The target is a DUF4926 domain-containing protein from Eubacteriales.

Target sequence: MYEELQVVKATKNLSDKVKMGCIGTILYVYFEEKRGYEVEFVNDDYETLDILTVGETDIEIVENNMR

Starting antibody Fv, with the heavy chain (HC) and light chain (LC) each numbered sequentially: VH: QVQLVQSGAEVKKPGSSVKVSCKASGGDFSGYAIGWVRQAPGQGLEWVGSVLPTLGITNYARKFQGRVTITADKSSNIAYMELTSLRFEDTAVYYCARGEAFILLASLKVIQHEMDVWGQGTTVTVSS VL: QSALTQPPSASGSPGQSVTISCTGTYNNIGRHNFVSWYQQHAGKVPKLMIFEVSKRASGVPDRFSGSKSGNTASLTVSGLQAEDEADYYCSSFDSSVLGLVFGGGTKLTVL

In silico complex, binder last:
Amino acid sequence: MYEELQVVKATKNLSDKVKMGCIGTILYVYFEEKRGYEVEFVNDDYETLDILTVGETDIEIVENNMR
Amino acid sequence: QVQLVQSGAEVKKPGSSVKVSCKASGGDFSGYAIGWVRQAPGQGLEWVGSVLPTLGITNYARKFQGRVTITADKSSNIAYMELTSLRFEDTAVYYCARGEAFILLASLKVIQHEMDVWGQGTTVTVSS
Amino acid sequence: QSALTQPPSASGSPGQSVTISCTGTYNNIGRHNFVSWYQQHAGKVPKLMIFEVSKRASGVPDRFSGSKSGNTASLTVSGLQAEDEADYYCSSFDSSVLGLVFGGGTKLTVL
């Protein structure tokens, strides 16, 4: 289970703009029946690539650095 | 519980500006965003913009960028929407509404995604 | 033009069920779970009924339910009562414009 502001990476291609390994930050956690995450994915220049709702298996923690 | 109380009705001429206030009573903004939604006569709801009072971070609908400024004074629990260069089509009831939000960290924009407490509305009439 | 498409009207008899649709795109309803529904009685302020697709706001009866499939969200009102006669608006976050978008509204009439 993940929390807001955790830095994650995509475990698979999630959109045309977000490929496996792409870095993002969890902005919102959906609770209850379907736990999901709203993630802002960025490029190497810290520019937004995409904002996606993803499931727990679509992402993994890169480093447990809380902001 | 928390109530949002808005300033009174305004009659304005084209080309002028209006500033509407929205005060929280019975509580404070408490980390919620304050959004502004308008409704022209006989029409639907249209989002104007939002502010997160705790950080002063805003987000405006593209249609209003350049004409709208949304601010908040968290010490007084008042949010404001100022709309400039008024046109006849800006005639509407303007609501403030609080709700949950998150922040886009790369662009520093507030994303208000629901509105659970609404103000009573402020009628703005633009006529010559 | 509204970013989300709703039928302009819907109707049902007391006790029946009515479903109001809200069709958007992949960039709003399709890939985000920030769909809300608002009820507005004539001359009144909007009231939040449903948020996050299917969660009922505090005090909203369980005969109001929300769901989505693909790019279409739905509000279902079961056991229709006269007091349900109102305008209903959907909204969603839209990541292509980084903002909140609304449907054009549906006038629900209880016959």

All structures and effects on binding described here came from a prediction model, and none was measured.

The first mutant, HC Leu104→Pro, was expected to reduce affinity. The leucine in CDR-H3 had rested against target Glu40 and Ile51. Proline kept Ile51 but traded Glu40 for Leu27, while HC Leu105 lost target Leu27 and LC Phe93 lost target Ile51. The short, rigid ring probably disturbed the surrounding hydrophobic fit.

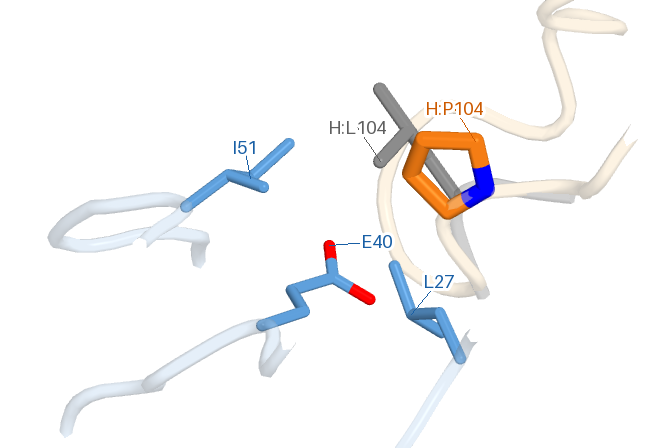
HC Leu104→Pro, with the old side chain in gray, the new one in orange, and target Leu27, Glu40 and Ile51 in blue. These views use one predicted model apiece and draw its polar contacts as dashes; the text follows the consensus of the predictions, so the two can differ.

With LC Phe34→Val, predicted binding was reduced. This CDR-L1 phenylalanine had spanned target Tyr28, Tyr30 and Glu38, whereas valine reached only Tyr30. The neighboring LC Asn33 also lost its backbone hydrogen bond to that tyrosine. Valine is hydrophobic, but was apparently too small to cover the patch.

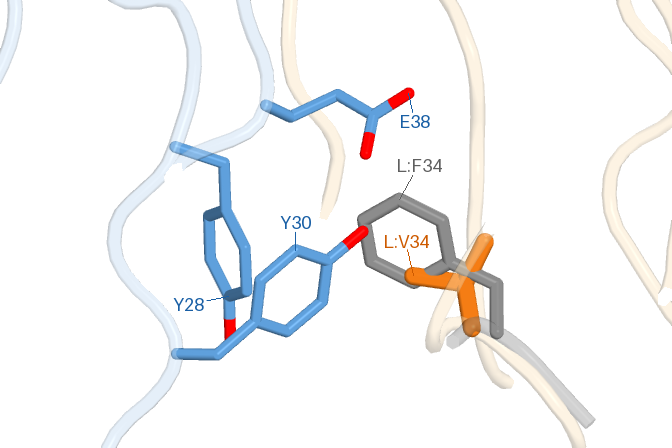
LC Phe34→Val with target Tyr28, Tyr30 and Glu38.

HC Phe102→Tyr/Leu105→Tyr lowered predicted affinity. In the parent sequence, HC Phe102 lay against target Leu27 and Tyr28, while HC Leu105 touched target Thr25 and Leu27 and made a backbone hydrogen bond to Glu40. The mutant could not be placed reliably, so its contacts were unknown. Both replacements brought a hydroxyl to a largely nonpolar patch, though this pair could not show which mattered.

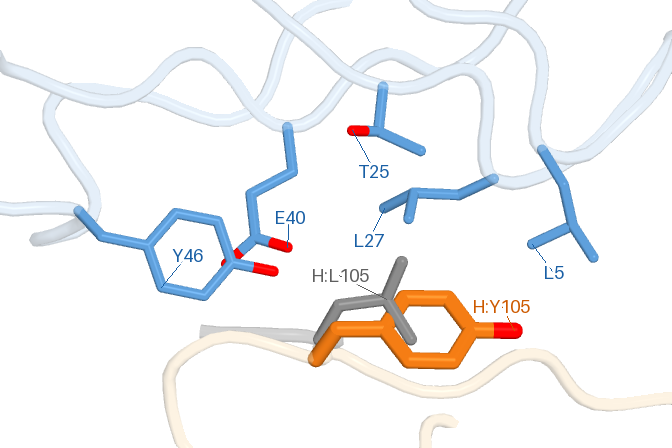
HC Leu105→Tyr with target Leu5, Thr25, Leu27, Glu40 and Tyr46.

Predicted affinity fell sharply for HC Phe102→Trp/Leu105→Tyr, again without a trustworthy binding geometry. It differed from the previous mutant only at HC 102, so the larger indole may have been harder than tyrosine to fit beside target Leu27 and Tyr28.

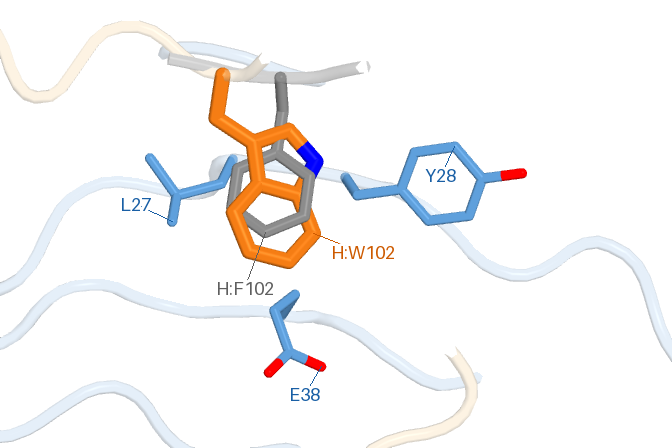
HC Phe102→Trp with target Leu27, Tyr28 and Glu38.

HC Ala106→Pro was expected to hurt binding. This CDR-H3 alanine had touched target Tyr46 and hydrogen-bonded through its backbone to target Glu40. The model settled on no clear arrangement for the mutant, but proline lacks the backbone NH that a carboxylate would accept a bond from, which was a plausible cause.

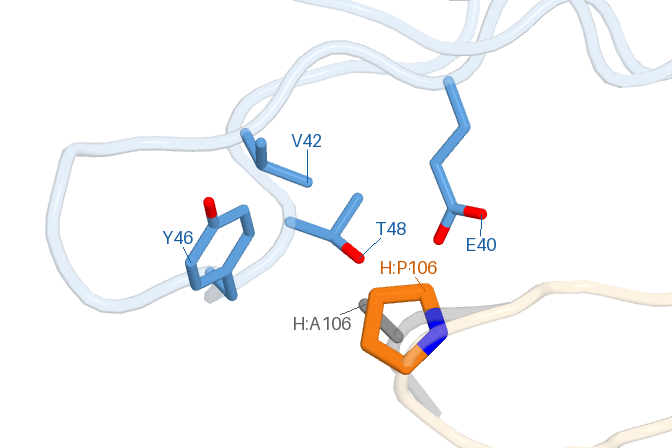
HC Ala106→Pro with target Glu40, Val42, Tyr46 and Thr48.

For HC Ile103→Met/LC Phe34→Tyr, predicted binding was greatly reduced and the docking became uncertain. HC Ile103 had only grazed target Leu27, whereas LC Phe34 had sat well within the interface. That made the added hydroxyl a reasonable suspect, although neither replacement was tested alone.

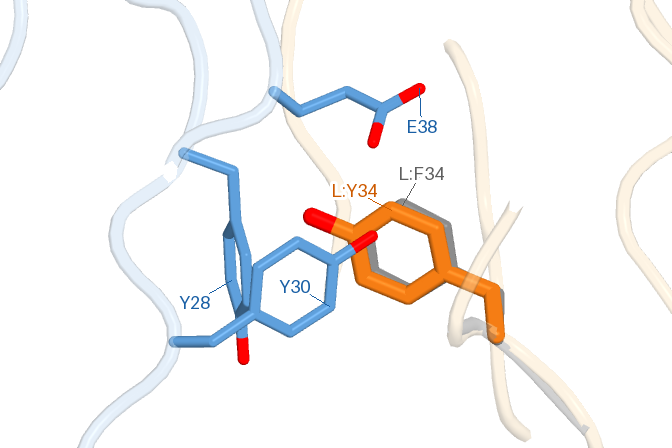
LC Phe34→Tyr, overlaid on the parent's pose, with target Tyr28, Tyr30 and Glu38.

On its own, HC Leu105→Tyr decreased predicted affinity. Tyrosine retained target Leu27 and the backbone bond to Glu40, but touched Leu5 instead of Thr25, suggesting that the ring fitted less well than leucine. Since this mutant still had a defined pose, the uncertain placement of the earlier tyrosine-containing pairs probably involved HC 102.

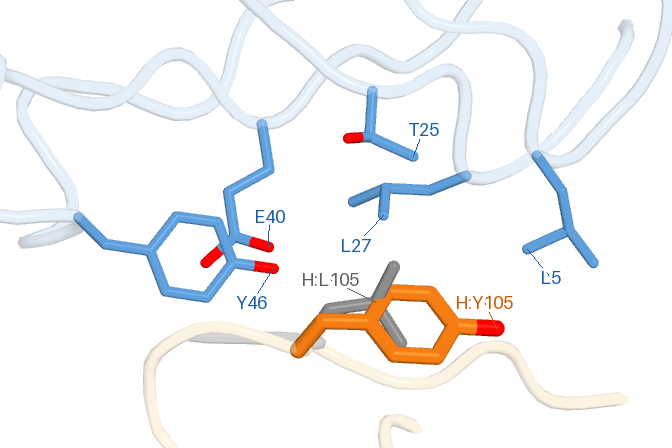
HC Leu105→Tyr with target Leu5, Thr25, Leu27, Glu40 and Tyr46.

LC Ser54→Glu was expected to enhance affinity, and this mutant became the parent sequence. Neither residue at this CDR-L2 position held a consistent contact with the target. Nearby, however, LC Glu52 gained contact with target Tyr30 and a hydrogen bond to the backbone of Phe31, and LC Arg31 added a backbone-to-backbone bond with target Thr53. The benefit may have been indirect, through the seating of the loops.

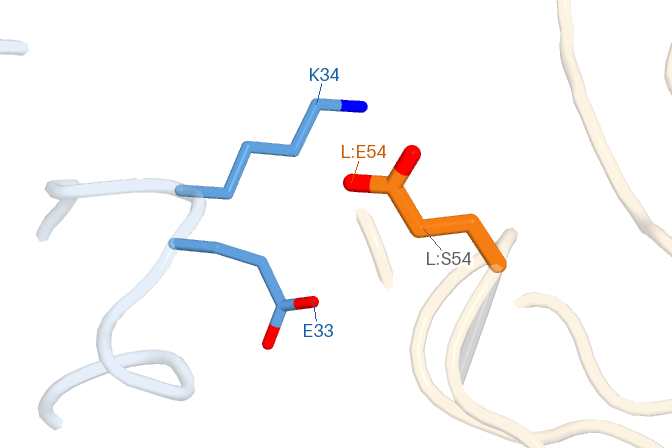
LC Ser54→Glu with target Glu33 and Lys34.

LC Arg31→Leu/Phe34→Ala reduced predicted binding. In CDR-L1, leucine gave up arginine's salt bridge to target Asp50, but stayed against Leu52 and kept a backbone bond to Thr53. Alanine merely brushed target Tyr30, leaving most of the phenylalanine's patch uncovered. LC Asn33 and Glu52 lost their hydrogen bonds to target Tyr30 and Phe31, respectively, and a new bond from LC His32 to target Thr53 evidently did not compensate.

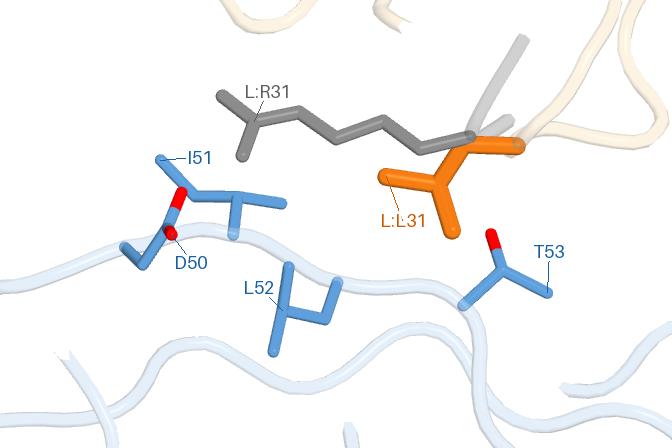
LC Arg31→Leu with target Asp50, Ile51, Leu52 and Thr53.

A large drop in predicted affinity followed LC Phe34→Trp. No dependable pose remained to compare with the phenylalanine's contacts at target Tyr28, Tyr30 and Glu38. Being aromatic was apparently not enough, and the site seemed sensitive to extra bulk as well as to its loss.

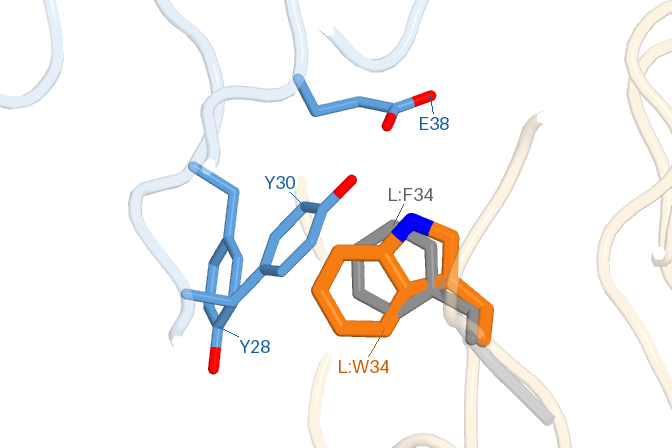
LC Phe34→Trp with target Tyr28, Tyr30 and Glu38.

HC Ile34→Val left predicted binding essentially unchanged and was not kept. This CDR-H1 position had no lasting target contact before or after, so removing a methyl group had little to act on.

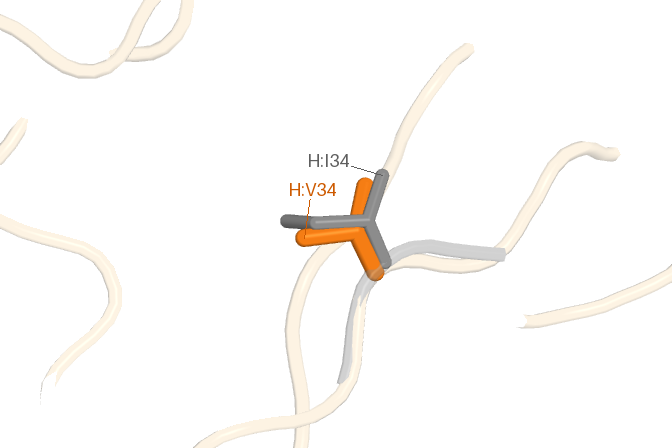
HC Ile34→Val, with no target residue close enough to draw.

The mutant HC Leu105→Ile/LC Glu54→Lys was expected to reduce affinity. Isoleucine preserved the backbone bond to target Glu40 but lost leucine's contacts with Thr25 and Leu27, perhaps because it branches closer to the backbone. Lysine made no regular target contact, and the interactions that had arrived with LC Glu54 disappeared. Either replacement could have contributed.

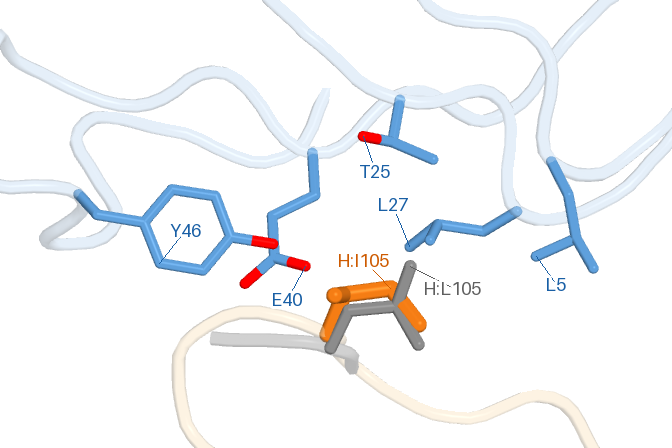
HC Leu105→Ile with target Leu5, Thr25, Leu27, Glu40 and Tyr46.

LC Phe34→Ala alone was expected to hurt badly. With the ring that had covered target Tyr28, Tyr30 and Glu38 gone, the model could not position the antibody with confidence. The same replacement had cost less alongside LC Arg31→Leu, which suggested that the leucine had softened the loss.

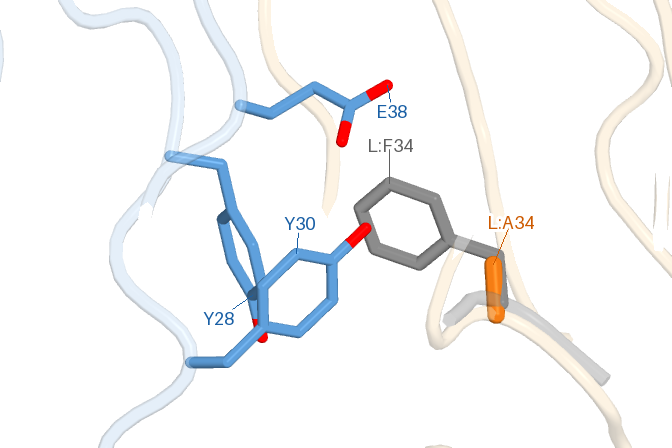
LC Phe34→Ala with target Tyr28, Tyr30 and Glu38.

Predicted affinity decreased with HC Leu105→Val/His113→Tyr. Valine, like isoleucine, kept the backbone bond to target Glu40 while losing Thr25 and Leu27. Tyrosine at HC 113, in CDR-H3, touched target Tyr28 as histidine had. HC Ser107 gained hydrogen bonds to target Glu40 and Thr48, but the lost hydrophobic contact may have outweighed them. The two replacements were not separated.

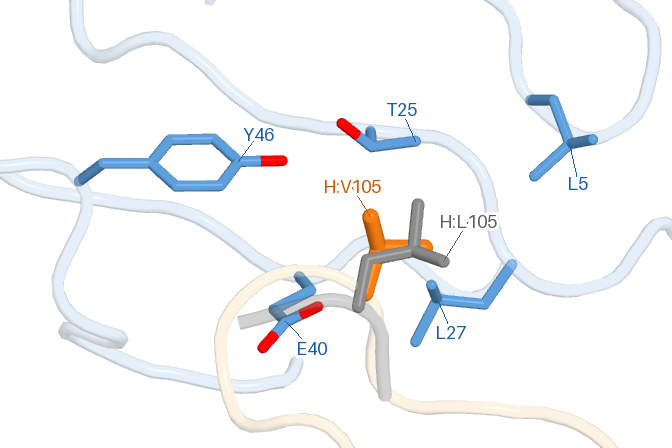
HC Leu105→Val with target Leu5, Thr25, Leu27, Glu40 and Tyr46.

HC Ala101→Ser made no real difference to predicted binding, and the parent sequence stayed as it was. Although this residue lay in CDR-H3, neither alanine nor the added hydroxyl engaged the target consistently.

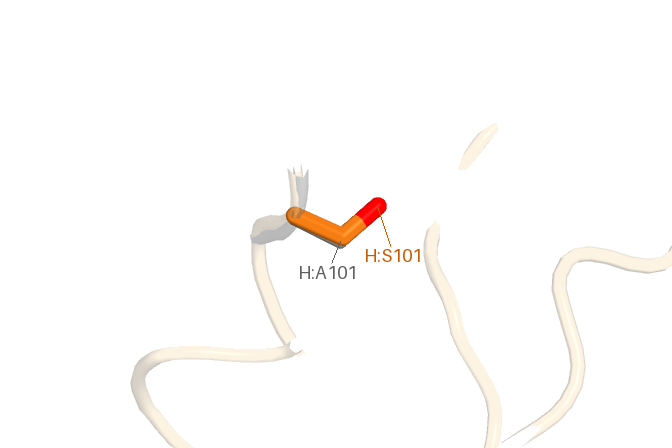
HC Ala101→Ser, with no target residue near enough to show.

With LC Arg31→Asn, predicted binding was improved, and the replacement was carried forward. Asparagine kept the contact with target Leu52 and a backbone hydrogen bond to Thr53, but lost the Asp50 salt bridge and the backbone-to-backbone bond. The contacts did not explain the gain. Exposed salt bridges often contribute little once desolvation and lost flexibility are paid for, and this one appeared dispensable.

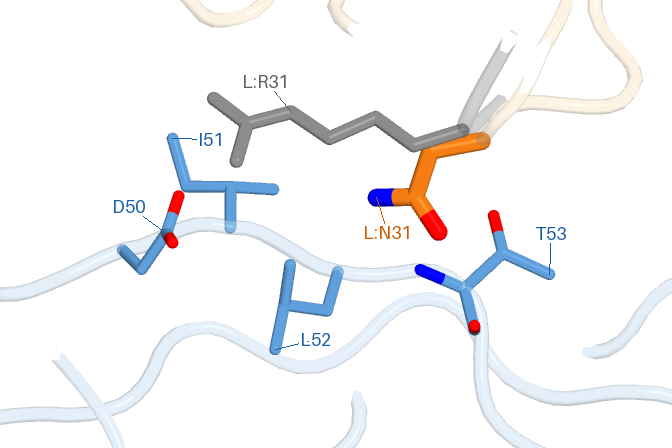
LC Arg31→Asn with target Asp50, Ile51, Leu52 and Thr53.

Predicted binding was about the same for HC Ile103→Leu/LC Tyr26→Trp, which was not retained. HC 103 still only skimmed target Leu27. In CDR-L1, tryptophan sat more firmly against target Leu52, where tyrosine had made glancing contact with Leu14 and Leu52. Both positions seemed peripheral.

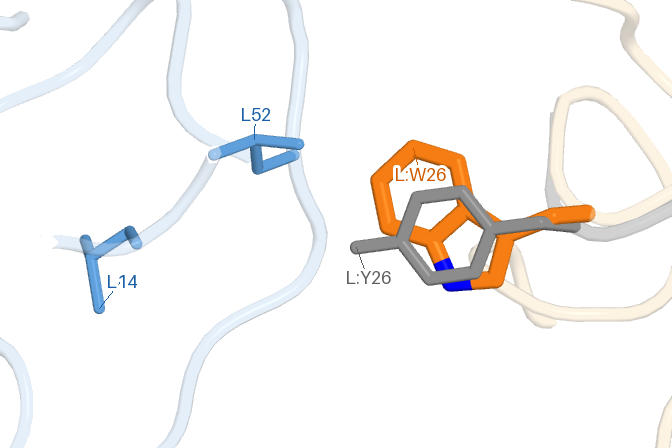
LC Tyr26→Trp with target Leu14 and Leu52.

HC His113→Thr/LC Leu98→Ile increased predicted affinity and became the parent sequence. Threonine gave up histidine's contact with target Tyr28, while isoleucine in CDR-L3 settled against target Ile51, which leucine had scarcely reached. LC Asn31 drew closer to target Thr53 and bonded to its backbone, and LC His32 gained target Leu52, although HC Leu105 lost target Thr25. A snugger light-chain fit along this strand was a plausible explanation, but neither replacement could be credited individually.

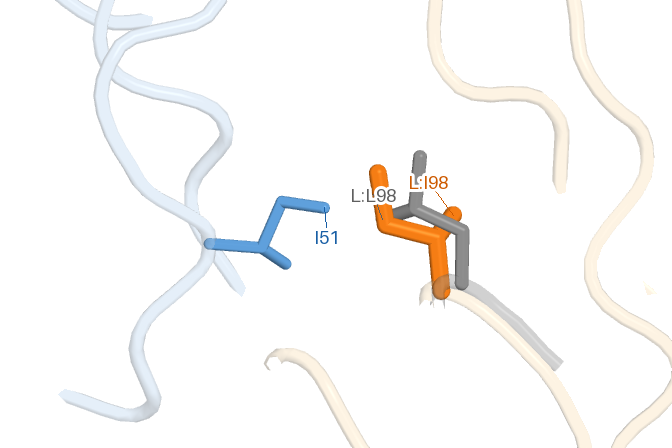
LC Leu98→Ile with target Ile51.

That last mutant was the best overall, combining HC His113→Thr with LC Arg31→Asn/Ser54→Glu/Leu98→Ile. Its predicted binding was far better than that of the starting antibody, with moderate confidence in the modelled interface.

Final sequence: VH: QVQLVQSGAEVKKPGSSVKVSCKASGGDFSGYAIGWVRQAPGQGLEWVGSVLPTLGITNYARKFQGRVTITADKSSNIAYMELTSLRFEDTAVYYCARGEAFILLASLKVIQTEMDVWGQGTTVTVSS VL: QSALTQPPSASGSPGQSVTISCTGTYNNIGNHNFVSWYQQHAGKVPKLMIFEVEKRASGVPDRFSGSKSGNTASLTVSGLQAEDEADYYCSSFDSSVIGLVFGGGTKLTVL

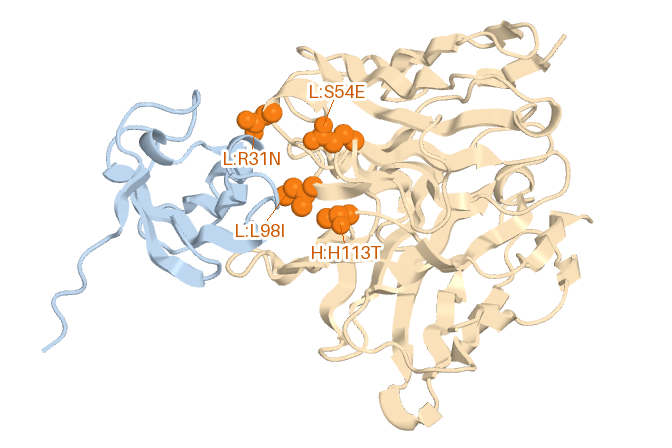
The final complex, with the target in pale blue, the antibody in pale orange, and side chains that differ from the start as orange spheres.

For this target, the predictions favored closely fitted hydrophobic side chains: phenylalanine at LC 34 over target Tyr28, Tyr30 and Glu38, phenylalanine at HC 102 beside target Leu27 and Tyr28, and leucine at HC 105 against target Leu27. Target Ile51 gathered HC Leu104 and LC His32, Phe93, Ser95 and Ile98 around it.

Polar interactions completed the modelled interface. The backbone of HC 105–107 bonded to target Glu40, and LC His32 and Glu52 bonded to target Glu38 and Tyr28, respectively. The predictions preferred a compact, neutral asparagine at LC 31 beside target Thr53. They also favored glutamate at LC 54, which in the final model formed a salt bridge with target Arg35 despite lying near Glu32.

They argued against proline at HC 104 or 106, smaller or larger residues at LC 34, and tyrosine at HC 105. Larger rings at HC 102 and β-branched residues at HC 105 also looked unfavorable, though those were seen only in combination with other replacements.